# Nanobody substitutions against an Actinomycetes HMA domain-containing protein

Target, an HMA domain-containing protein from Actinomycetes: MGQIVTVQVEGMDCAACGRRLQKVLGRLDGVGAVEADHATGAVRVRFDAGRVDAEALAQLAAEWVEQAGFTVTGTDIGGKEVRS

Starting nanobody, numbered sequentially along the chain: EVQLQASGGGLVQAGGSLRLSCAASGRTASILLMAWFRQAPGKEREFVTAIFWSGGTTSYTDSVKGRFTISRDNAKNTVYLEMNSLKPEDTAVYYCATRDRRNVAPIKNPNNYAYWGQGTQVTVSS

Predicted complex (target, then binder):
């Protein structure tokens, strides 16, 4: 079943920044689609829960975002928290 | 290239407590999480608990929730398992295990771990 990890990011100020994070995170095994929204700072990572542990992915994704030079302000599993 | 040393097992009466330790050495920066598995005689290794290296997020198998607590001491690269209210069914060899930080496979499957400590025996008498 497809699930979503949302990484909330500061410093992703432009579409090119978002595309770079999409490329980086898309290289993770078991990840389907990565959607970065530089206007909200949300990076949504779609994955196969049968092949990927959601918490392990959230931790690794946050680390890769920070290694790329951005600041992670939160993570959420389940894709529900992008409203507001 | 990660070495794990588990210790702290022993014989204890039902209702008692033990504290296990798992010390990591070598390339410890490659660790994303540490897990405890246990194996009773004639059974397969089963997941007990895990702690993530950053943030301290934990996971527990249902049968130990509320009784076992996993923790980490970052300065010592050591993970602890505090076991309280022990029951005879907790009798097993306890193993700590880890894997490369890039491995995001399910954490409860022992086949997804590359580095294992030697086991430490926990025996709970009635």
């Amino acid at each position: 079943m497809g699930q979503i990890v949302t990484v909330q990011v500061e410093g992703m100020d432009c579409a090119a920044c978002g595309r770079r994070l999409q490329k980086v995170l898309g290289r993770l095994d078991g990840v389907g689609a990565v959607e970065a929204d530089h206007a909200t700072g949300a990076v949504r990572v779609r994955f196969d829960a049968g092949r990927v542990d959601a918490e392990a992915l959230a931790q690794l994704a946050a680390e890769w975002v920070e290694q790329a030079g951005f600041t992670v302000t939160g993570t959420d599993i389940g894709g529900k928290e992008v409203r507001s | 290239e990660v070495q794990l040393q588990a210790s702290g097992g022993g014989l204890v009466q039902a209702g008692g407590s033990l504290r296990l330790s798992c010390a990591a050495s070598g390339r410890t920066a490659s660790i994303l999480l540490m897990a405890w598995f246990r194996q009773a005689p004639g059974k397969e290794r089963e997941f007990v608990t895990a702690i993530f290296w950053s943030g301290g997020t934990t996971s527990y198998t249902d049968s130990v929730k509320g009784r076992f607590t996993i923790s980490r001491d970052n300065a010592k690269n050591t993970v602890y398992l505090e076991m309280n209210s022990l029951k005879p069914e907790d009798t097993a060899v306890y193993y700590c295990a880890t894997r490369d930080r890039r491995n995001v496979a399910p954490i409860k499957n022992p086949n997804n771990y590359a580095y294992w400590g030697q086991g430490t025996q926990v025996t709970v008498s009635s």

All structures and binding changes here are predictions, not measurements.

## L32F

Binder Leu32, in CDR1, rests against target Ala56. With L32F, predicted binding drops. The variant has no reliable pose, but a rigid ring may be hard to fit here.

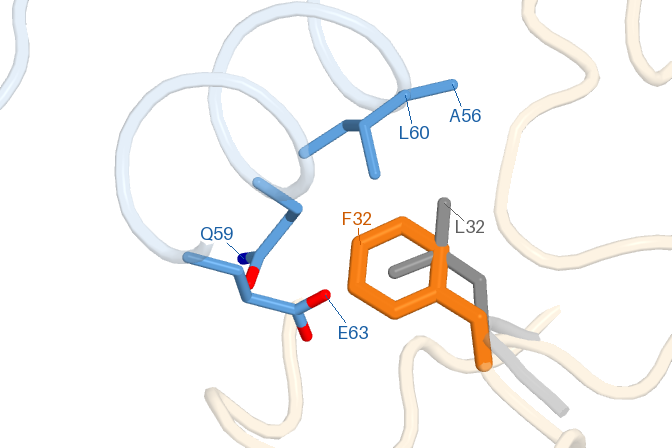
L32F laid onto the earlier pose near target Ala56, Gln59, Leu60 and Glu63, with the old side chain gray, the new one orange and target residues blue. Throughout, dashed lines are the polar contacts of just the one model drawn; the text counts only contacts that most of the models share.

## F52Y+V104L

Binder Phe52, in CDR2, lies against target Glu55, Ala56 and Gln59. Val104, in CDR3, touches target Val52, Ala56 and Leu60 and forms a backbone-to-backbone hydrogen bond with target Asp53. Calculations indicate that F52Y+V104L strongly favors complex formation, and it becomes the working design.

Tyr52 keeps the ring contacts and adds packing and a hydrogen bond to target Asp53. Leu104 keeps the backbone bond and trades target Val52 for Leu57. Either substitution could account for the gain.

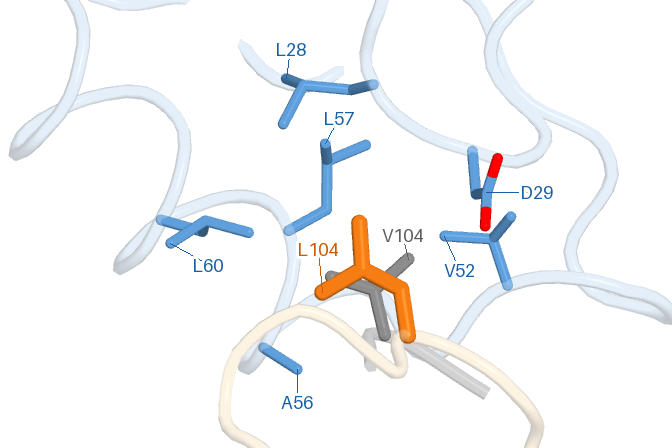
V104L near target Leu28, Val52, Ala56, Leu57 and Leu60.

## Y52T+P106D

Binder Tyr52 bonds to target Asp53 and covers the neighboring helix, while Pro106 in CDR3 leans on target Arg51. The Y52T+P106D design is predicted to bind far more weakly than the working design. Its placement is uncertain. Losing either the aromatic ring or proline's restraint on the loop could be responsible.

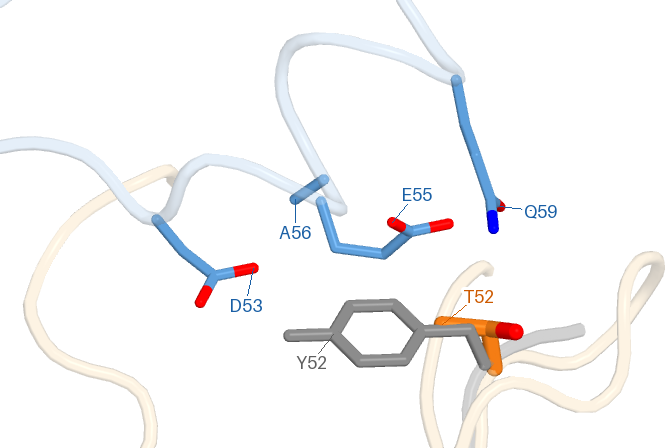
Y52T laid onto the earlier pose near target Asp53, Glu55, Ala56 and Gln59.

## S54G

Binder Ser54, in CDR2, hydrogen-bonds through its backbone to target Gln59. Given S54G, modelled binding rises, and the substitution joins the working design. Gly54 makes the same bond, so the contacts do not explain the gain. Glycine may let the loop turn more easily.

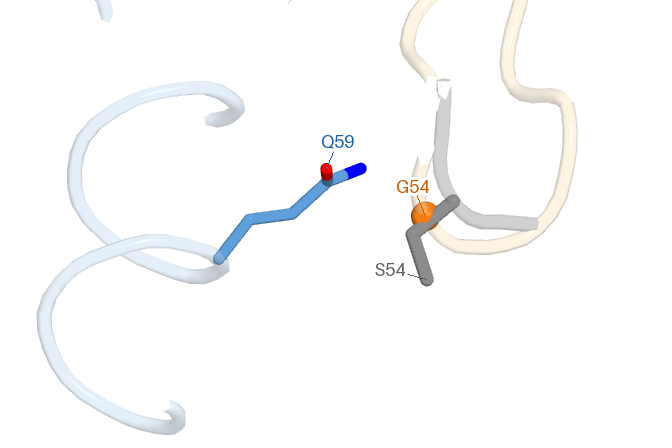
S54G beside target Gln59.

## W53N+L104M

Binder Trp53, in CDR2, only grazes target Gln59. Leu104 in the working design nestles among target Leu28, Ala56, Leu57 and Leu60. Calculations suggest that W53N+L104M strongly disfavors complex formation.

Met104 retains leucine's contacts, while Asn53 makes no lasting ones. Elsewhere, binder Tyr52 loses target Ala56, Gly54 loses its bond to target Gln59, and Arg102 leaves target Trp64. Tryptophan may help shape CDR2, but the two substitutions cannot be separated.

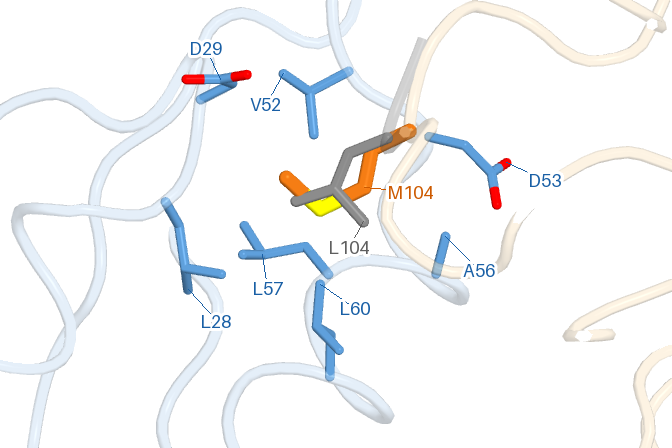
L104M near target Leu28, Ala56, Leu57 and Leu60.

## A105R

Binder Ala105, in CDR3, brushes target Arg51 and Asp53. The A105R design is expected to bind about as strongly as the working design, which keeps alanine. Arg105 is just as peripheral, so its charge probably finds little use.

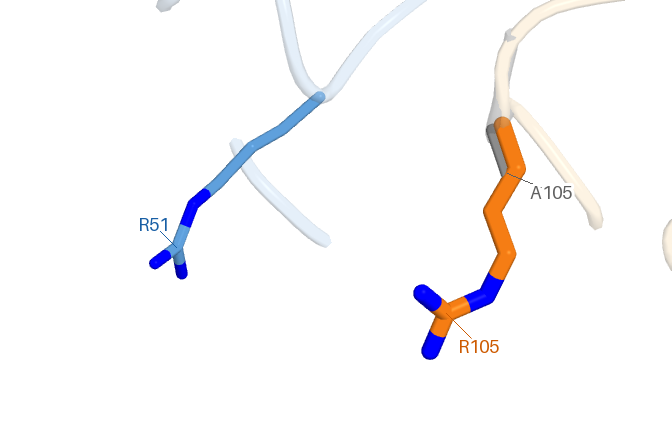
A105R beside target Arg51.

## L104V

Binder Leu104 sits in the hydrophobic patch of target Leu28, Ala56, Leu57 and Leu60. When it reverts to valine, predicted binding falls sharply. Val104 keeps the backbone bond and regains target Val52, but misses Leu28 and Leu57. Leucine's longer reach therefore appears to matter in its own right.

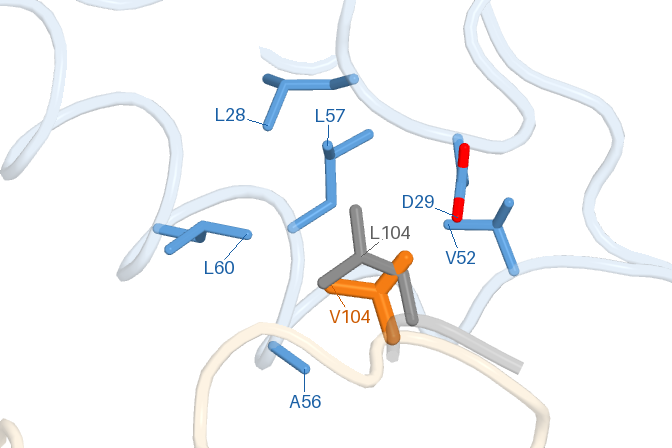
L104V near target Leu28, Val52, Ala56, Leu57 and Leu60.

## L32M+Y52L

Binder Leu32 now touches target Ala56 and Gln59, and Tyr52 spans target Asp53, Glu55, Ala56 and Gln59. In the calculations, L32M+Y52L heavily disfavors the complex.

Met32 adds target Leu60, but Leu52 retains only Glu55 and Ala56, and binder Thr57 loses its hydrogen bond to target Glu55. The reduced CDR2 contact is a plausible cause, though the pair leaves methionine's effect unknown.

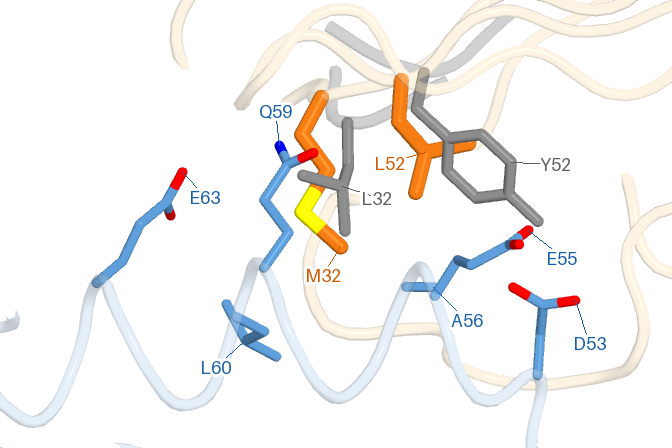
L32M+Y52L near target Asp53, Glu55, Ala56, Gln59, Leu60 and Glu63.

## L32F+R101L

Binder Leu32 meets target Ala56 and Gln59. Arg101, in CDR3, lies on target Leu60 and forms a salt bridge with Glu63. The L32F+R101L design is predicted to bind much more weakly than the working design. No dependable pose emerges. Phe32 was already unfavorable in the starting design, and removing the positive charge may add to the cost.

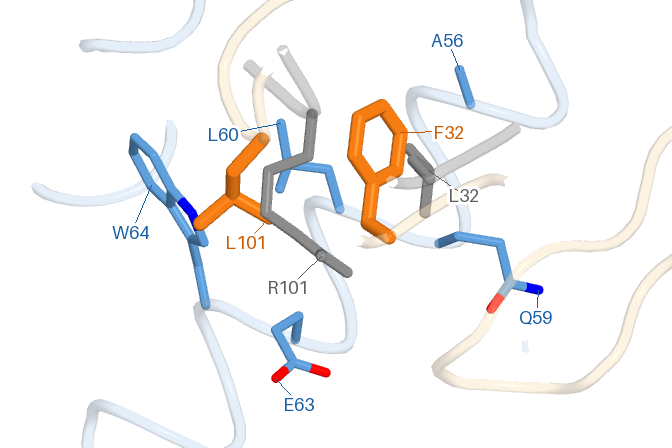
L32F+R101L near target Ala56, Gln59, Leu60, Glu63 and Trp64.

## L32R

Binder Leu32 provides packing against target Ala56 and Gln59. With L32R, computed binding stays about level, and leucine is retained. Arg32 exchanges that packing for a salt bridge to target Glu63, while binder Arg102 loses target Trp64. The gain and losses may roughly cancel.

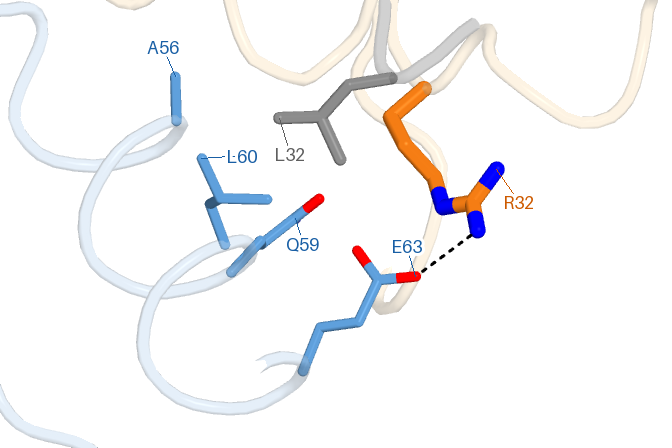
L32R near target Ala56, Gln59, Leu60 and Glu63.

## R101D

Binder Arg101 pairs with target Glu63 and touches Leu60. Calculations indicate that R101D strongly disfavors complex formation. The variant cannot be placed with confidence, but aspartate would likely replace the salt bridge with repulsion.

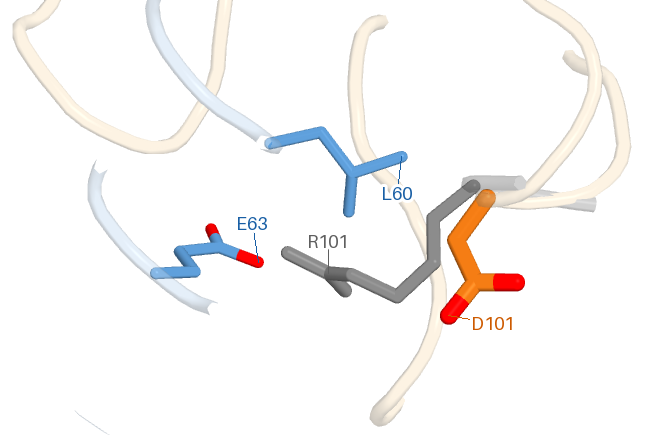
R101D near target Leu60 and Glu63.

## Y52H

Binder Tyr52 combines a hydrogen bond to target Asp53 with packing along the helix. The Y52H design is expected to bind far less strongly than the working design.

His52 still bonds to target Asp53 and touches Glu55, and binder Arg99 gains a salt bridge to that aspartate. However, the smaller ring misses target Ala56 and Gln59, suggesting that polar contacts cannot replace this packing.

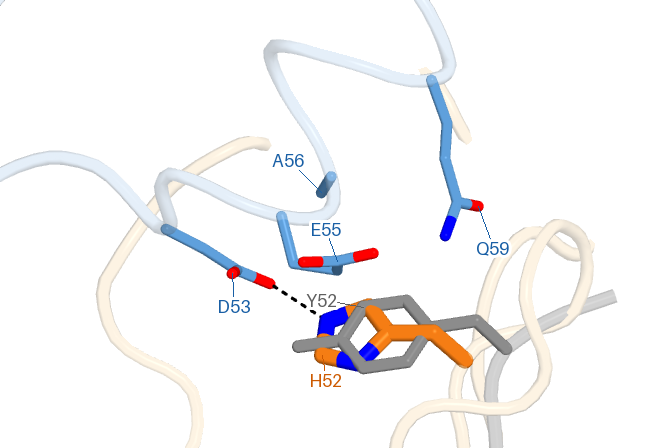
Y52H near target Asp53, Glu55, Ala56 and Gln59.

## Y52K+T57I

In CDR2, binder Tyr52 bonds to target Asp53, and Thr57 both touches and hydrogen-bonds to target Glu55. Given Y52K+T57I, predicted binding drops steeply. The pose is unresolved. Despite the acidic neighbors, lysine may be a poor substitute for the ring, and isoleucine lacks threonine's hydroxyl.

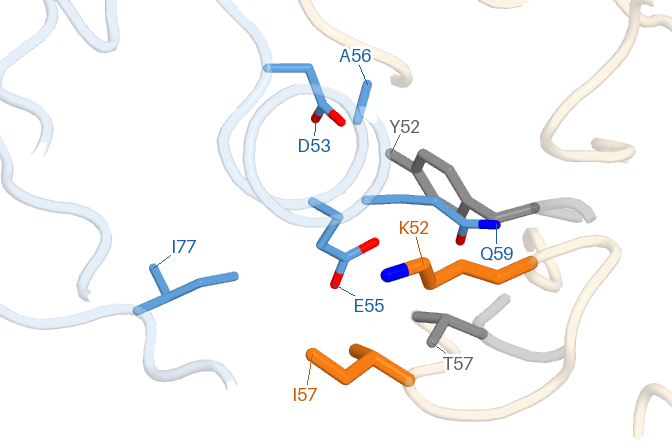
Y52K+T57I near target Asp53, Glu55, Ala56 and Gln59.

## T57N+R102K

Binder Thr57 engages target Glu55, and Arg102 in CDR3 rests on target Trp64. Modelling indicates that T57N+R102K disfavors the complex. Asn57 preserves both the bond and the packing, whereas Lys102 only skims target Leu60 and Trp64. Arginine's flat guanidinium group may suit tryptophan better, though neither substitution is tested alone.

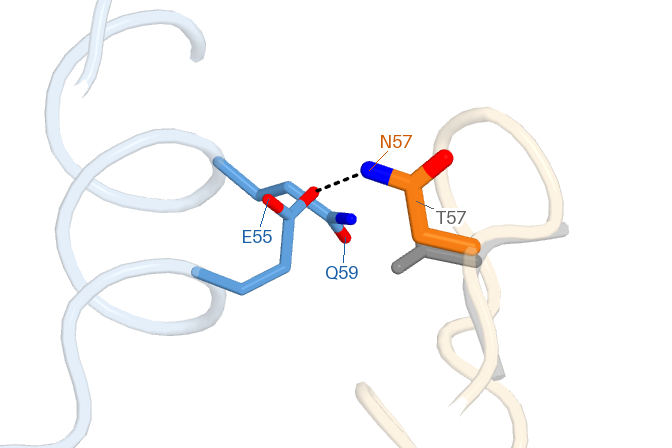
T57N near target Glu55 and Gln59.

## L104G

Binder Leu104 occupies the target's leucine-rich patch and bonds through its backbone to target Asp53. The L104G design is computed to bind far more weakly than the working design. It yields no trustworthy pose. Glycine presumably leaves the patch unfilled and may loosen CDR3.

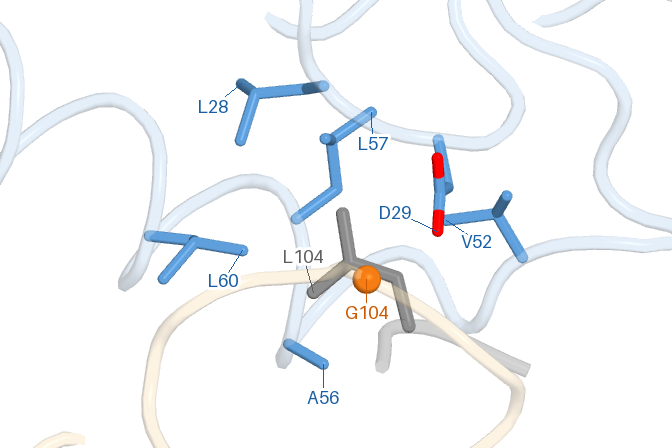
L104G near target Leu28, Val52, Ala56, Leu57 and Leu60.

## Y52F

Binder Tyr52 reaches target Asp53 as well as Glu55, Ala56 and Gln59. With Y52F, predicted binding declines. Phe52 keeps the helix contacts but loses both the bond and the packing with target Asp53. The hydroxyl thus seems to contribute, although removing it costs less than switching to histidine.

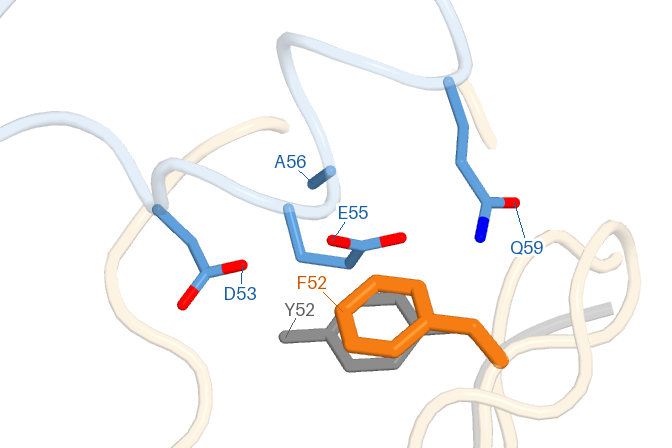
Y52F near target Asp53, Glu55, Ala56 and Gln59.

## R101K

Binder Arg101 lies across target Leu60 and forms a salt bridge with Glu63. Calculations indicate that R101K favors complex formation, and it enters the working design. Lys101 keeps both interactions and also packs against target Glu63, while binder Leu32 gains target Leu60. The slimmer side chain may allow a closer fit with the same charge.

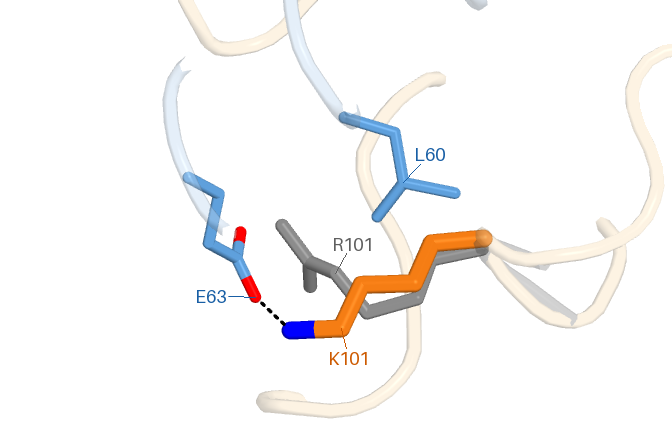
R101K near target Leu60 and Glu63.

## Y52L

Binder Tyr52 bonds to target Asp53 and lies along Glu55, Ala56 and Gln59. The Y52L design is predicted to bind much more weakly than the working design, so tyrosine stays.

Leu52 retains the helix contacts but loses target Asp53, and binder Thr57 again loses its bond to target Glu55. Binder Leu104 picks up target Val52. The flat ring may help position neighboring CDR2 residues in a way leucine cannot.

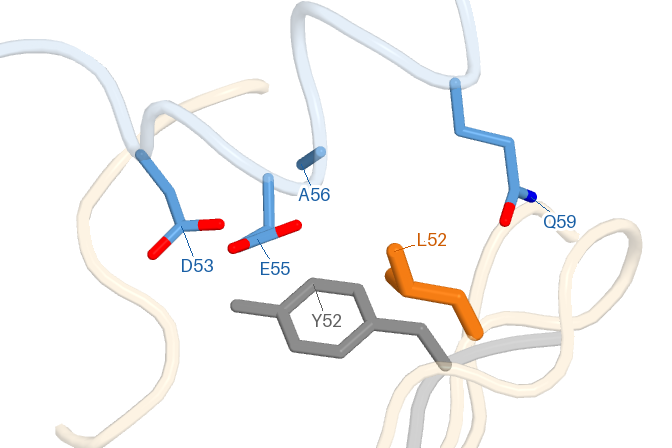
Y52L near target Asp53, Glu55, Ala56 and Gln59.

## Resulting design

The best design overall carries F52Y+S54G+R101K+V104L. It is predicted to bind far more strongly than the starting nanobody, with a confidently modelled interface.

Sequence: EVQLQASGGGLVQAGGSLRLSCAASGRTASILLMAWFRQAPGKEREFVTAIYWGGGTTSYTDSVKGRFTISRDNAKNTVYLEMNSLKPEDTAVYYCATRDKRNLAPIKNPNNYAYWGQGTQVTVSS

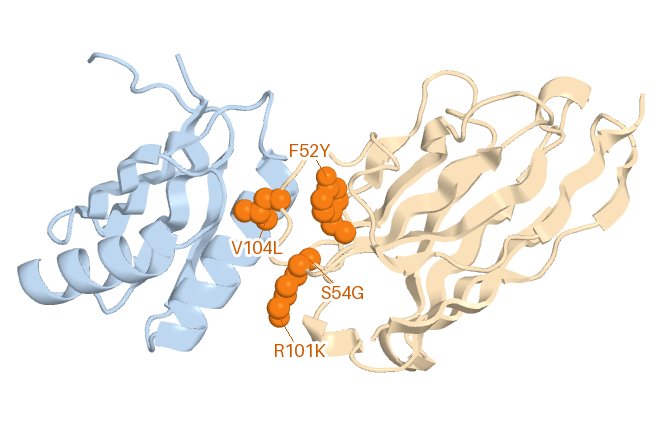
The final complex, with the target pale blue, the binder pale orange and side chains that differ from the start as orange spheres.

## What the target wants

The predictions favor a binder that covers the target helix from Glu55 to Trp64 and hydrogen-bonds to Asp53 in the preceding loop. Binder positions 52, 101 and 104 appear to carry the interface. Position 52 prefers tyrosine, with a ring for the helix and a hydroxyl for target Asp53. Position 104 prefers leucine, long enough to reach target Leu57. Position 101 prefers a positive charge facing target Glu63, with lysine ahead of arginine.

Glycine is favored at binder position 54. Leucine and arginine fare similarly at 32, and 105 tolerates arginine without benefit. Binder Trp53, Thr57, Arg102 and Pro106 are reasonable to keep, though each is replaced only as part of a pair.

The predictions argue against phenylalanine at binder position 32, replacing Tyr52, a negative charge at 101 and a shorter side chain at 104.